# Mutating a minibinder against a Eubacterium XRE family regulator

The target was an XRE family transcriptional regulator from Eubacterium, possibly just one domain of it.

Target sequence: MDKKFEIGNKIREIRIKKNISVFELAYRTKTSQSHIYQIEGGAQNMSIELLFKIADTLETDPNTILGVKNTVASVDEALNELPFEMKSKLSVLFGAMINQIKEQETTN

Starting binder: MTPFEKSEKYAKAMSKIVVDTLDNSKESNEKKMKFLSVLLHQTRGFEAVVRSMPDNEDTRGKLYGASLFKGTIYEQMEKLSQ

Computed backbone of the complex, before any changes:
Amino acid sequence: MDKKFEIGNKIREIRIKKNISVFELAYRTKTSQSHIYQIEGGAQNMSIELLFKIADTLETDPNTILGVKNTVASVDEALNELPFEMKSKLSVLFGAMINQIKEQETTN
Amino acid sequence: MTPFEKSEKYAKAMSKIVVDTLDNSKESNEKKMKFLSVLLHQTRGFEAVVRSMPDNEDTRGKLYGASLFKGTIYEQMEKLSQ
């Protein structure tokens, strides 16, 4: 099974579903249309950096593009699957994000 | 302090927690990648909420901070893939 082909197909599928042209994807990721076509067709590897730029542009998880099963269905499920140390840190980080939003709401 | 600078401080503090957590952890790269995937998902949720708020310097600053934090997440994912 050709992993590059599976990844390329996933990128193309997501891009089309979000109504993003090859030109727009190439422009926003700062690469050529030819390079995007080759990646989508499975003809060329992409750097980790480009993968993350594509994922950001398509507003999708890089793991979805890579075919890695994203098992995060909810915060509670993720907490059950990770060791206590990591769960504790996720709670701290999530709280920091929430605090930024709540400060904005009370200011208005 | 500007909204840009404030959000940058948040991003730096959160990034330090991420790096320290992964550097001190003895968990597998699979578990570390799952930790980072959850964080990326949460950060994208944060961005969606901020984008639903009025477009001003505060919300633009928060999106900038999220971008910096995602940069850290991506860097850590890249390290695990080596």
């Amino acid at each position: 099974m050709d992993k590059k082909f599976e990844i390329g197909n996933k990128i193309r599928e997501i891009r089309i579903k979000k109504n993003i042209s090859v030109f727009e994807l190439a422009y926003r990721t700062k690469t050529s249309q030819s390079h995007i076509y080759q990646i989508e067709g499975g003809a060329q590897n992409m750097s980790i950096e480009l993968l993350f730029k594509i994922a950001d542009t398509l507003e999708t998880d890089p793991n979805t593009i890579l075919g890695v099963k994203n098992t995060v269905a909810s915060v509670d499920e993720a907490l059950n699957e990770l060791p206590f140390e990591m769960k504790s840190k996720l709670s701290v980080l999530f709280g920091a994000m929430i605090n930024q939003i709540k400060e904005q709401e009370t200011t208005n | 302090m500007t909204p840009f600078e404030k959000s940058e401080k948040y991003a730096k503090a959160m990034s330090k927690i991420v790096v320290d957590t992964l550097d001190n952890s003895k968990e597998s790269n699979e578990k570390k990648m799952k930790f980072l995937s959850v964080l990326l998902h949460q950060t994208r949720g944060f961005e969606a909420v901020v984008r639903s708020m009025p477009d001003n310097e505060d919300t633009r600053g928060k999106l900038y901070g999220a971008s910096l934090f995602k940069g850290t997440i991506y860097e850590q994912m890249e390290k695990l893939s080596q």

Every structure and binding effect you will meet here was predicted by computation, not measured.

## 1. Positions 10, 34 and 44

Basically, mutating the binder from Y to K at position 10, K to F at position 34 and R to S at position 44 pushed predicted binding down. K10 replaced a hydrogen bond to target E103 with a salt bridge, while F34 traded a salt bridge with target E81 for packing against E81 and L82. Position 44 stayed out of contact. The binder also shifted, so blame was hard to assign.

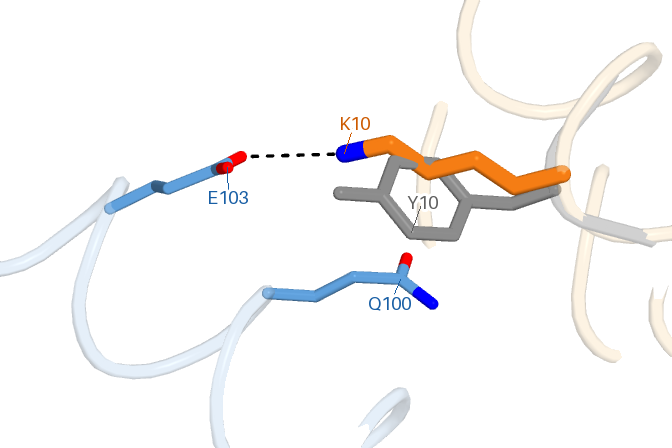
Y to K at position 10 near target Q100 and E103, with old side chains gray, new ones orange and target residues blue. Here and below, any dashes link polar atoms that lie close in one sampled model; a bond that most other predictions lack is treated as absent in the text.

## 2. Position 43

As a variant of the baseline, still our starting design, T to Y at position 43 was a weaker predicted binder. Threonine had only grazed target M97, and tyrosine packed against it. But binder Q42 and F69 lost their hold on M97, so the ring may simply have displaced its neighbours.

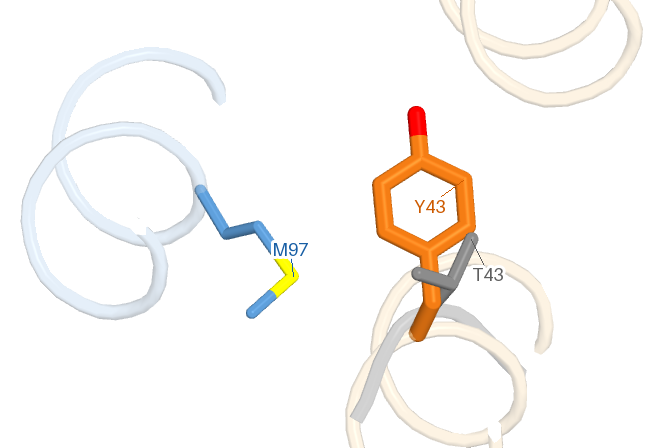
T to Y at position 43, beside target M97.

## 3. Positions 10, 34 and 44

Relative to the baseline, Y to R at position 10, K to I at position 34 and R to H at position 44 left the modelled interaction about as strong. R10 bonded to target Q100 and E103, and I34 exchanged the E81 salt bridge for packing on target A78, E81 and L82. H44 made no lasting contact. Gains and losses may have cancelled.

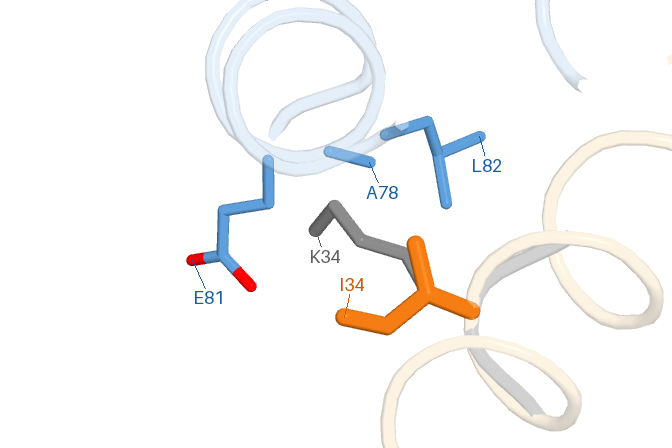
K to I at position 34, with target A78, E81 and L82.

## 4. Position 70

For K to R at position 70, the predicted binding verdict was steady. Neither side chain held on to the target, so swapping one positive charge for another presumably mattered little.

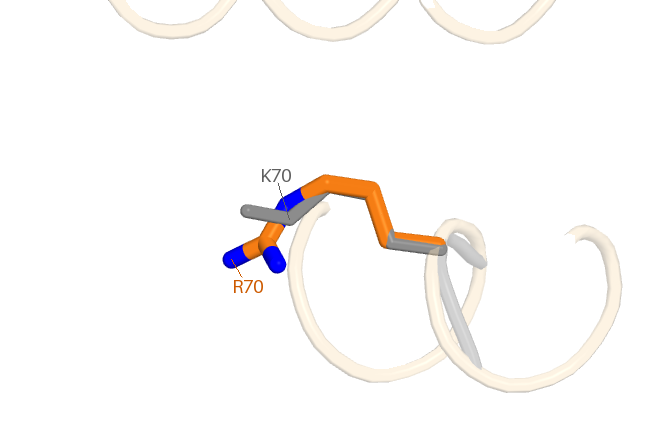
K to R at position 70, with no target residue close enough to draw.

## 5. Positions 49 and 69

When the binder took on V to T at position 49 and F to H at position 69, the result was essentially no change in computed binding. Threonine, shaped much like valine, still leaned on target I101. H69 nearly let go of target M97, but binder M14 picked it up, perhaps compensating.

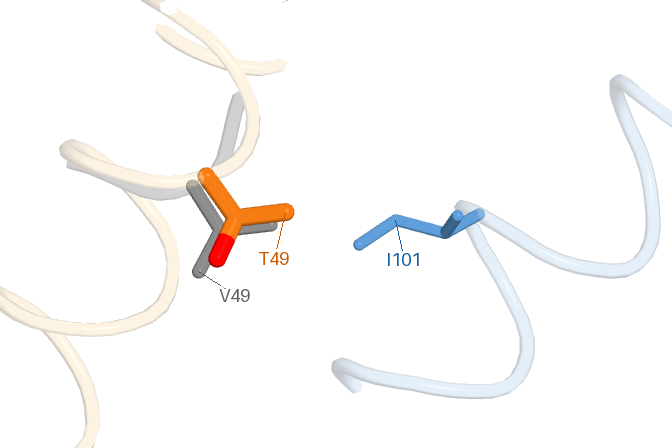
V to T at position 49, beside target I101.

## 6. Positions 34 and 51

Basically, K to I at position 34 with R to E at position 51 pushed predicted binding upward, and this mutant became the baseline. I34 again gave up the salt bridge to settle against target A78, E81 and L82, a partly greasy patch, while binder K31 hydrogen-bonded to E81's backbone. E51 just brushed target K3, perhaps a friendlier neighbour for an acid than for arginine. Remember that I34 brought no net gain in mutant 3, so we could not credit it alone.

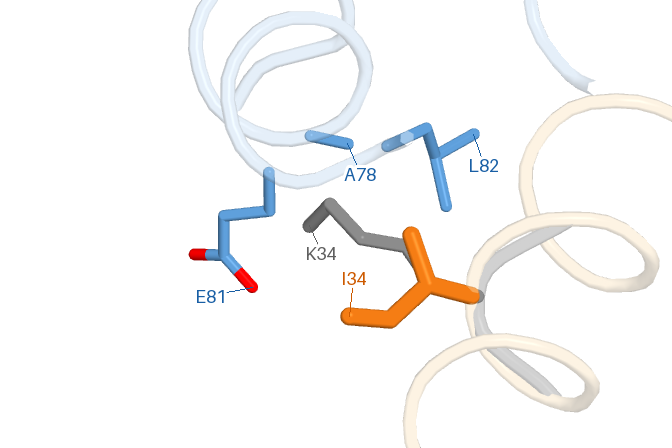
K to I at position 34, against target A78, E81 and L82.

## 7. Positions 6, 39 and 62

The mutant with K to Q at position 6, L to K at position 39 and K to H at position 62 was a far weaker predicted binder than the baseline. It could not be placed reliably, so we had only the old contacts. Binder K6 had paired with target E103, K62 had met Q100 and Q104, and L39 had rested on L90 and L93. Putting a charge against those leucines was my main suspect.

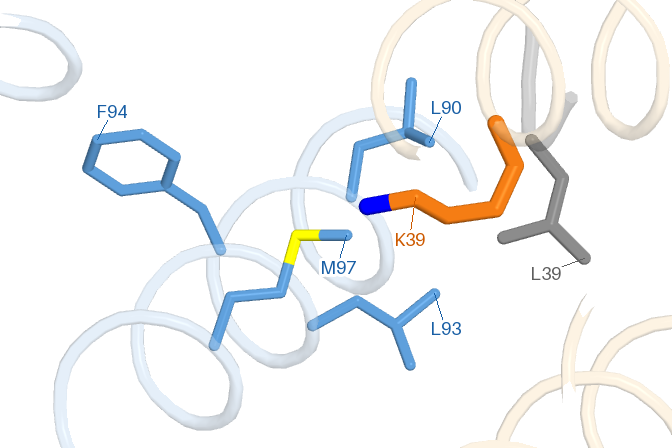
L to K at position 39, with target L90, L93, F94 and M97.

## 8. Positions 7, 41 and 42

Relative to the baseline, S to Y at position 7, H to D at position 41 and Q to M at position 42 made the predicted interaction much stronger, and we carried all three forward. Y7 reached target Q100, where serine had made no lasting contact. M42 added target L90 to glutamine's partners, F94 and M97, a fittingly nonpolar setting.

H41 had hydrogen-bonded to target D61, N63 and T71. D41 kept a backbone bond to N63 and engaged the target loop through T71's side chain and the backbone of T71 and V72. Carboxylates are good acceptors for such groups, though this mutant could not separate the three contributions.

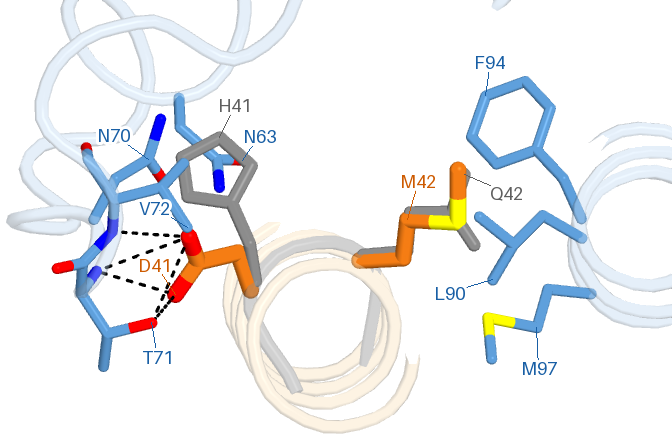
H to D at position 41 and Q to M at position 42, with target N63, N70, T71, V72, L90, F94 and M97.

## 9. Position 41

For D to F at position 41, the computed verdict was much worsened binding. The ring packed on target N63, N70 and V75, but aspartate's hydrogen bonds vanished, as did the one from binder S37 to target T71. Packing apparently could not replace that polar network.

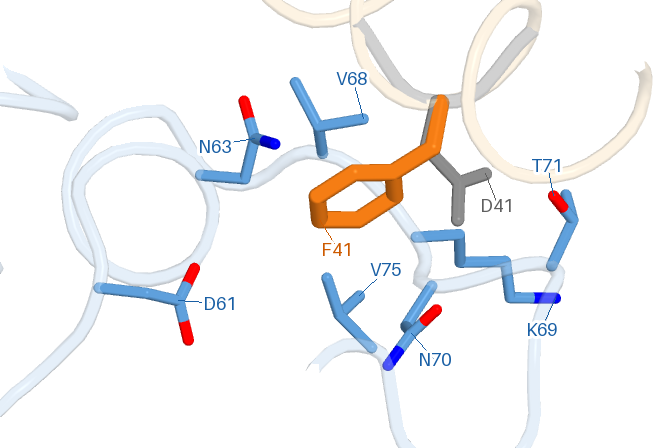
D to F at position 41, among target D61, N63, V68, K69, N70, T71 and V75.

## 10. Positions 10 and 41

Giving the binder Y to A at position 10 and D to H at position 41 brought a large predicted loss of binding. A10 hardly reached target Q100, where tyrosine had packed, and H41 touched only target V75, leaving the loop bonds unmade. The binder shifted too, and either mutation could have contributed.

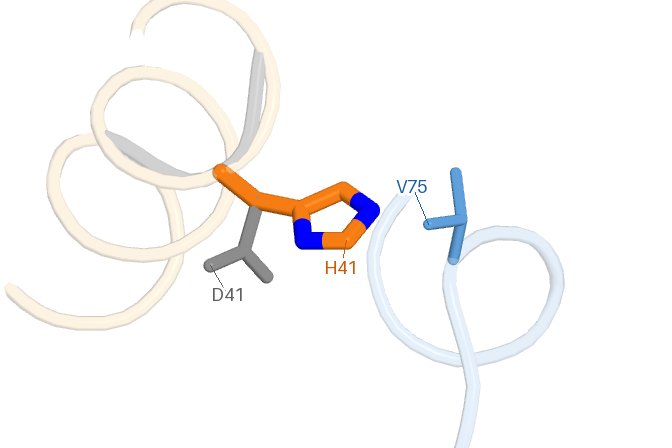
D to H at position 41, beside target V75.

## 11. Positions 41 and 69

Basically, D to H at position 41 with F to L at position 69 pushed modelled binding sharply down. Histidine packed on target N70 and V75, again without aspartate's hydrogen bonds, and L69 slackened the contact with target M97. Since mutant 5 had tolerated a similar slackening, position 41 seemed the likelier cause.

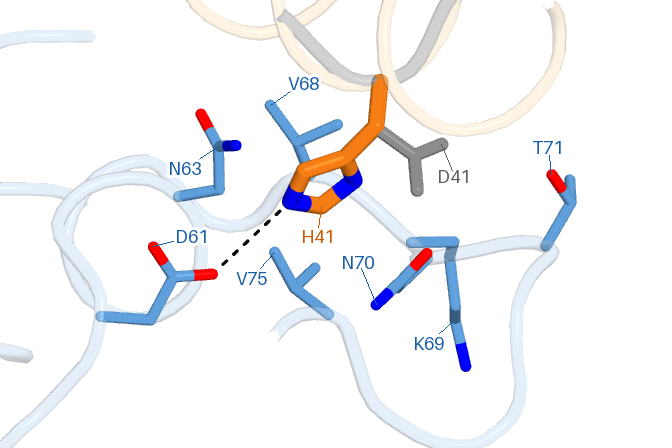
D to H at position 41, among target D61, N63, V68, K69, N70, T71 and V75.

## 12. Positions 35, 38 and 59

The variant carrying F to I at position 35, V to I at position 38 and T to L at position 59 was predicted to bind far more weakly than the baseline. F35 had spanned target L82, M86, K89 and L90, whereas I35 kept only M86 and L90. I38 gained target A78 and L79, but binder M42 lost L90, and L59 dropped a faint contact with target Q104. Shape probably mattered here as well as greasiness.

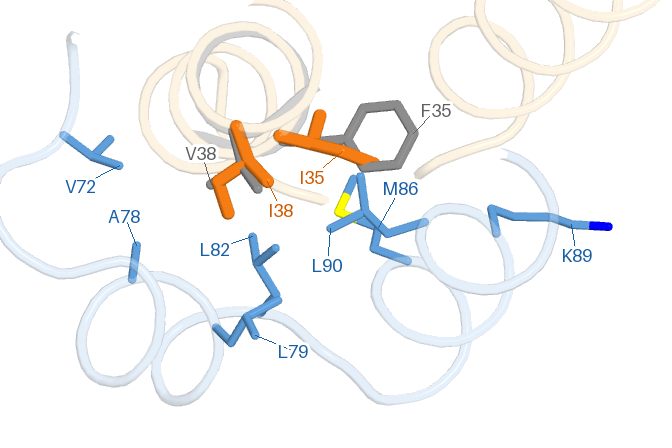
F to I at position 35 and V to I at position 38, with target V72, A78, L79, L82, M86, K89 and L90.

## 13. Positions 31, 42 and 58

Relative to the baseline, K to E at position 31, M to F at position 42 and D to N at position 58 made the computed interaction much weaker. E31 lost the hydrogen bond to target E81's backbone and put an acid near an acid. F42 exchanged target L90 for I98, while position 58 stayed marginal. The binder moved and D41 lost target N63 and N70, so the damage may have been partly indirect.

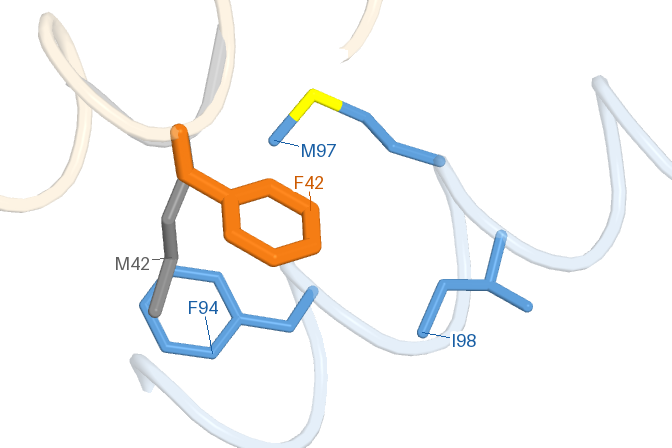
M to F at position 42, with target F94, M97 and I98.

## 14. Position 34

For I to F at position 34, the predicted verdict was markedly worsened binding. The ring kept target A78 and L82 but left E81 for V72. Meanwhile, binder S37 and D41 lost their backbone bonds to target T71 and N63. I inferred that the extra bulk disturbed the neighbouring loop contacts.

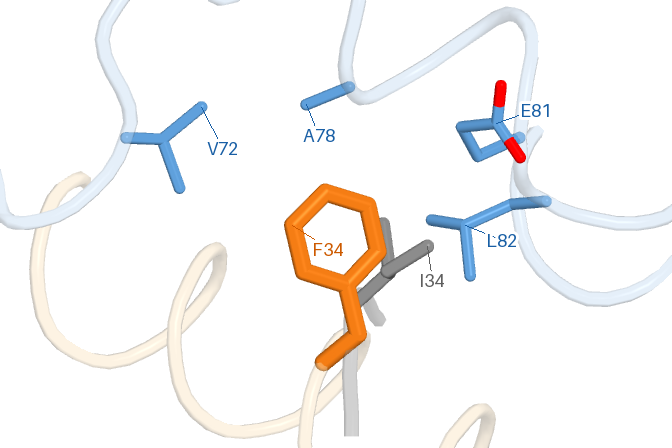
I to F at position 34, with target V72, A78, E81 and L82.

## 15. Positions 35 and 69

With F to D at position 35 and F to A at position 69, the result was a large expected loss of binding. No trustworthy complex emerged. Binder F69 had touched target M97, and F35 had covered the largely nonpolar patch around target M86 and L90, where a charge would plausibly be costly.

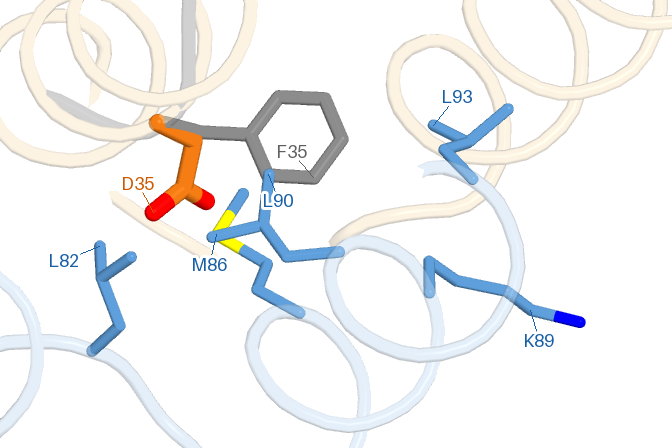
F to D at position 35, laid onto the baseline's pose beside target L82, M86, K89, L90 and L93.

## 16. Position 62

Basically, K to L at position 62 pushed predicted binding up, giving us a new baseline. Lysine had packed on target Q100 and hydrogen-bonded to Q104. Leucine packed on both, and binder Y7 now bonded to Q104. Glutamine's carbon stem can support a nonpolar neighbour, which may explain the gain.

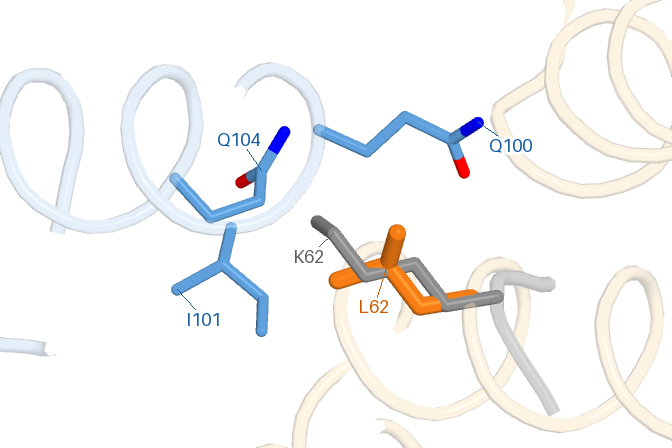
K to L at position 62, with target Q100, I101 and Q104.

## 17. Position 41

As a variant of this baseline, D to N at position 41 was a far weaker predicted binder. Asparagine still bonded to target N63 and T71's backbone, but lost the bonds to T71's side chain and V72's backbone. The size was nearly unchanged, so the loop seemed to need the carboxylate itself.

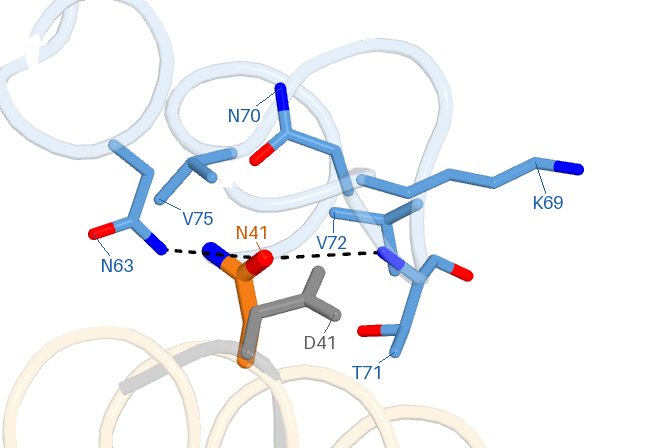
D to N at position 41, with target N63, K69, N70, T71, V72 and V75.

## What this target wants

The best design was mutant 16, predicted to bind far better than the start, with Y7, I34, D41, M42, E51 and L62 as its new residues.

Final binder: MTPFEKYEKYAKAMSKIVVDTLDNSKESNEKKMIFLSVLLDMTRGFEAVVESMPDNEDTRGLLYGASLFKGTIYEQMEKLSQ

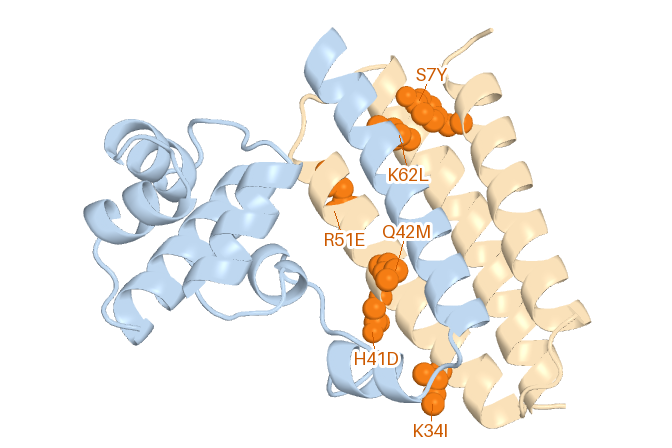
The final complex, with the target pale blue, the binder pale orange and the mutated side chains as orange spheres.

Most clearly, the predictions favored aspartate at binder position 41, hydrogen-bonded to the target loop at T71 and V72. They also favored isoleucine over phenylalanine at 34, by target A78 and L82, and leucine over lysine at 62, by target Q100 and Q104.

Binder F35, V38, L39 and M42 formed a nonpolar core around target L90, and M14 and F46 covered target M97. Binder K31 held target E81, while Y7 and Y10 rested on target Q100. Support for these came from contacts and combined mutations, so it was less certain.

The predictions argued against replacing binder D41, even with asparagine, against aromatic bulk at 34 or 43, and, more tentatively, against charges at 35 or 39.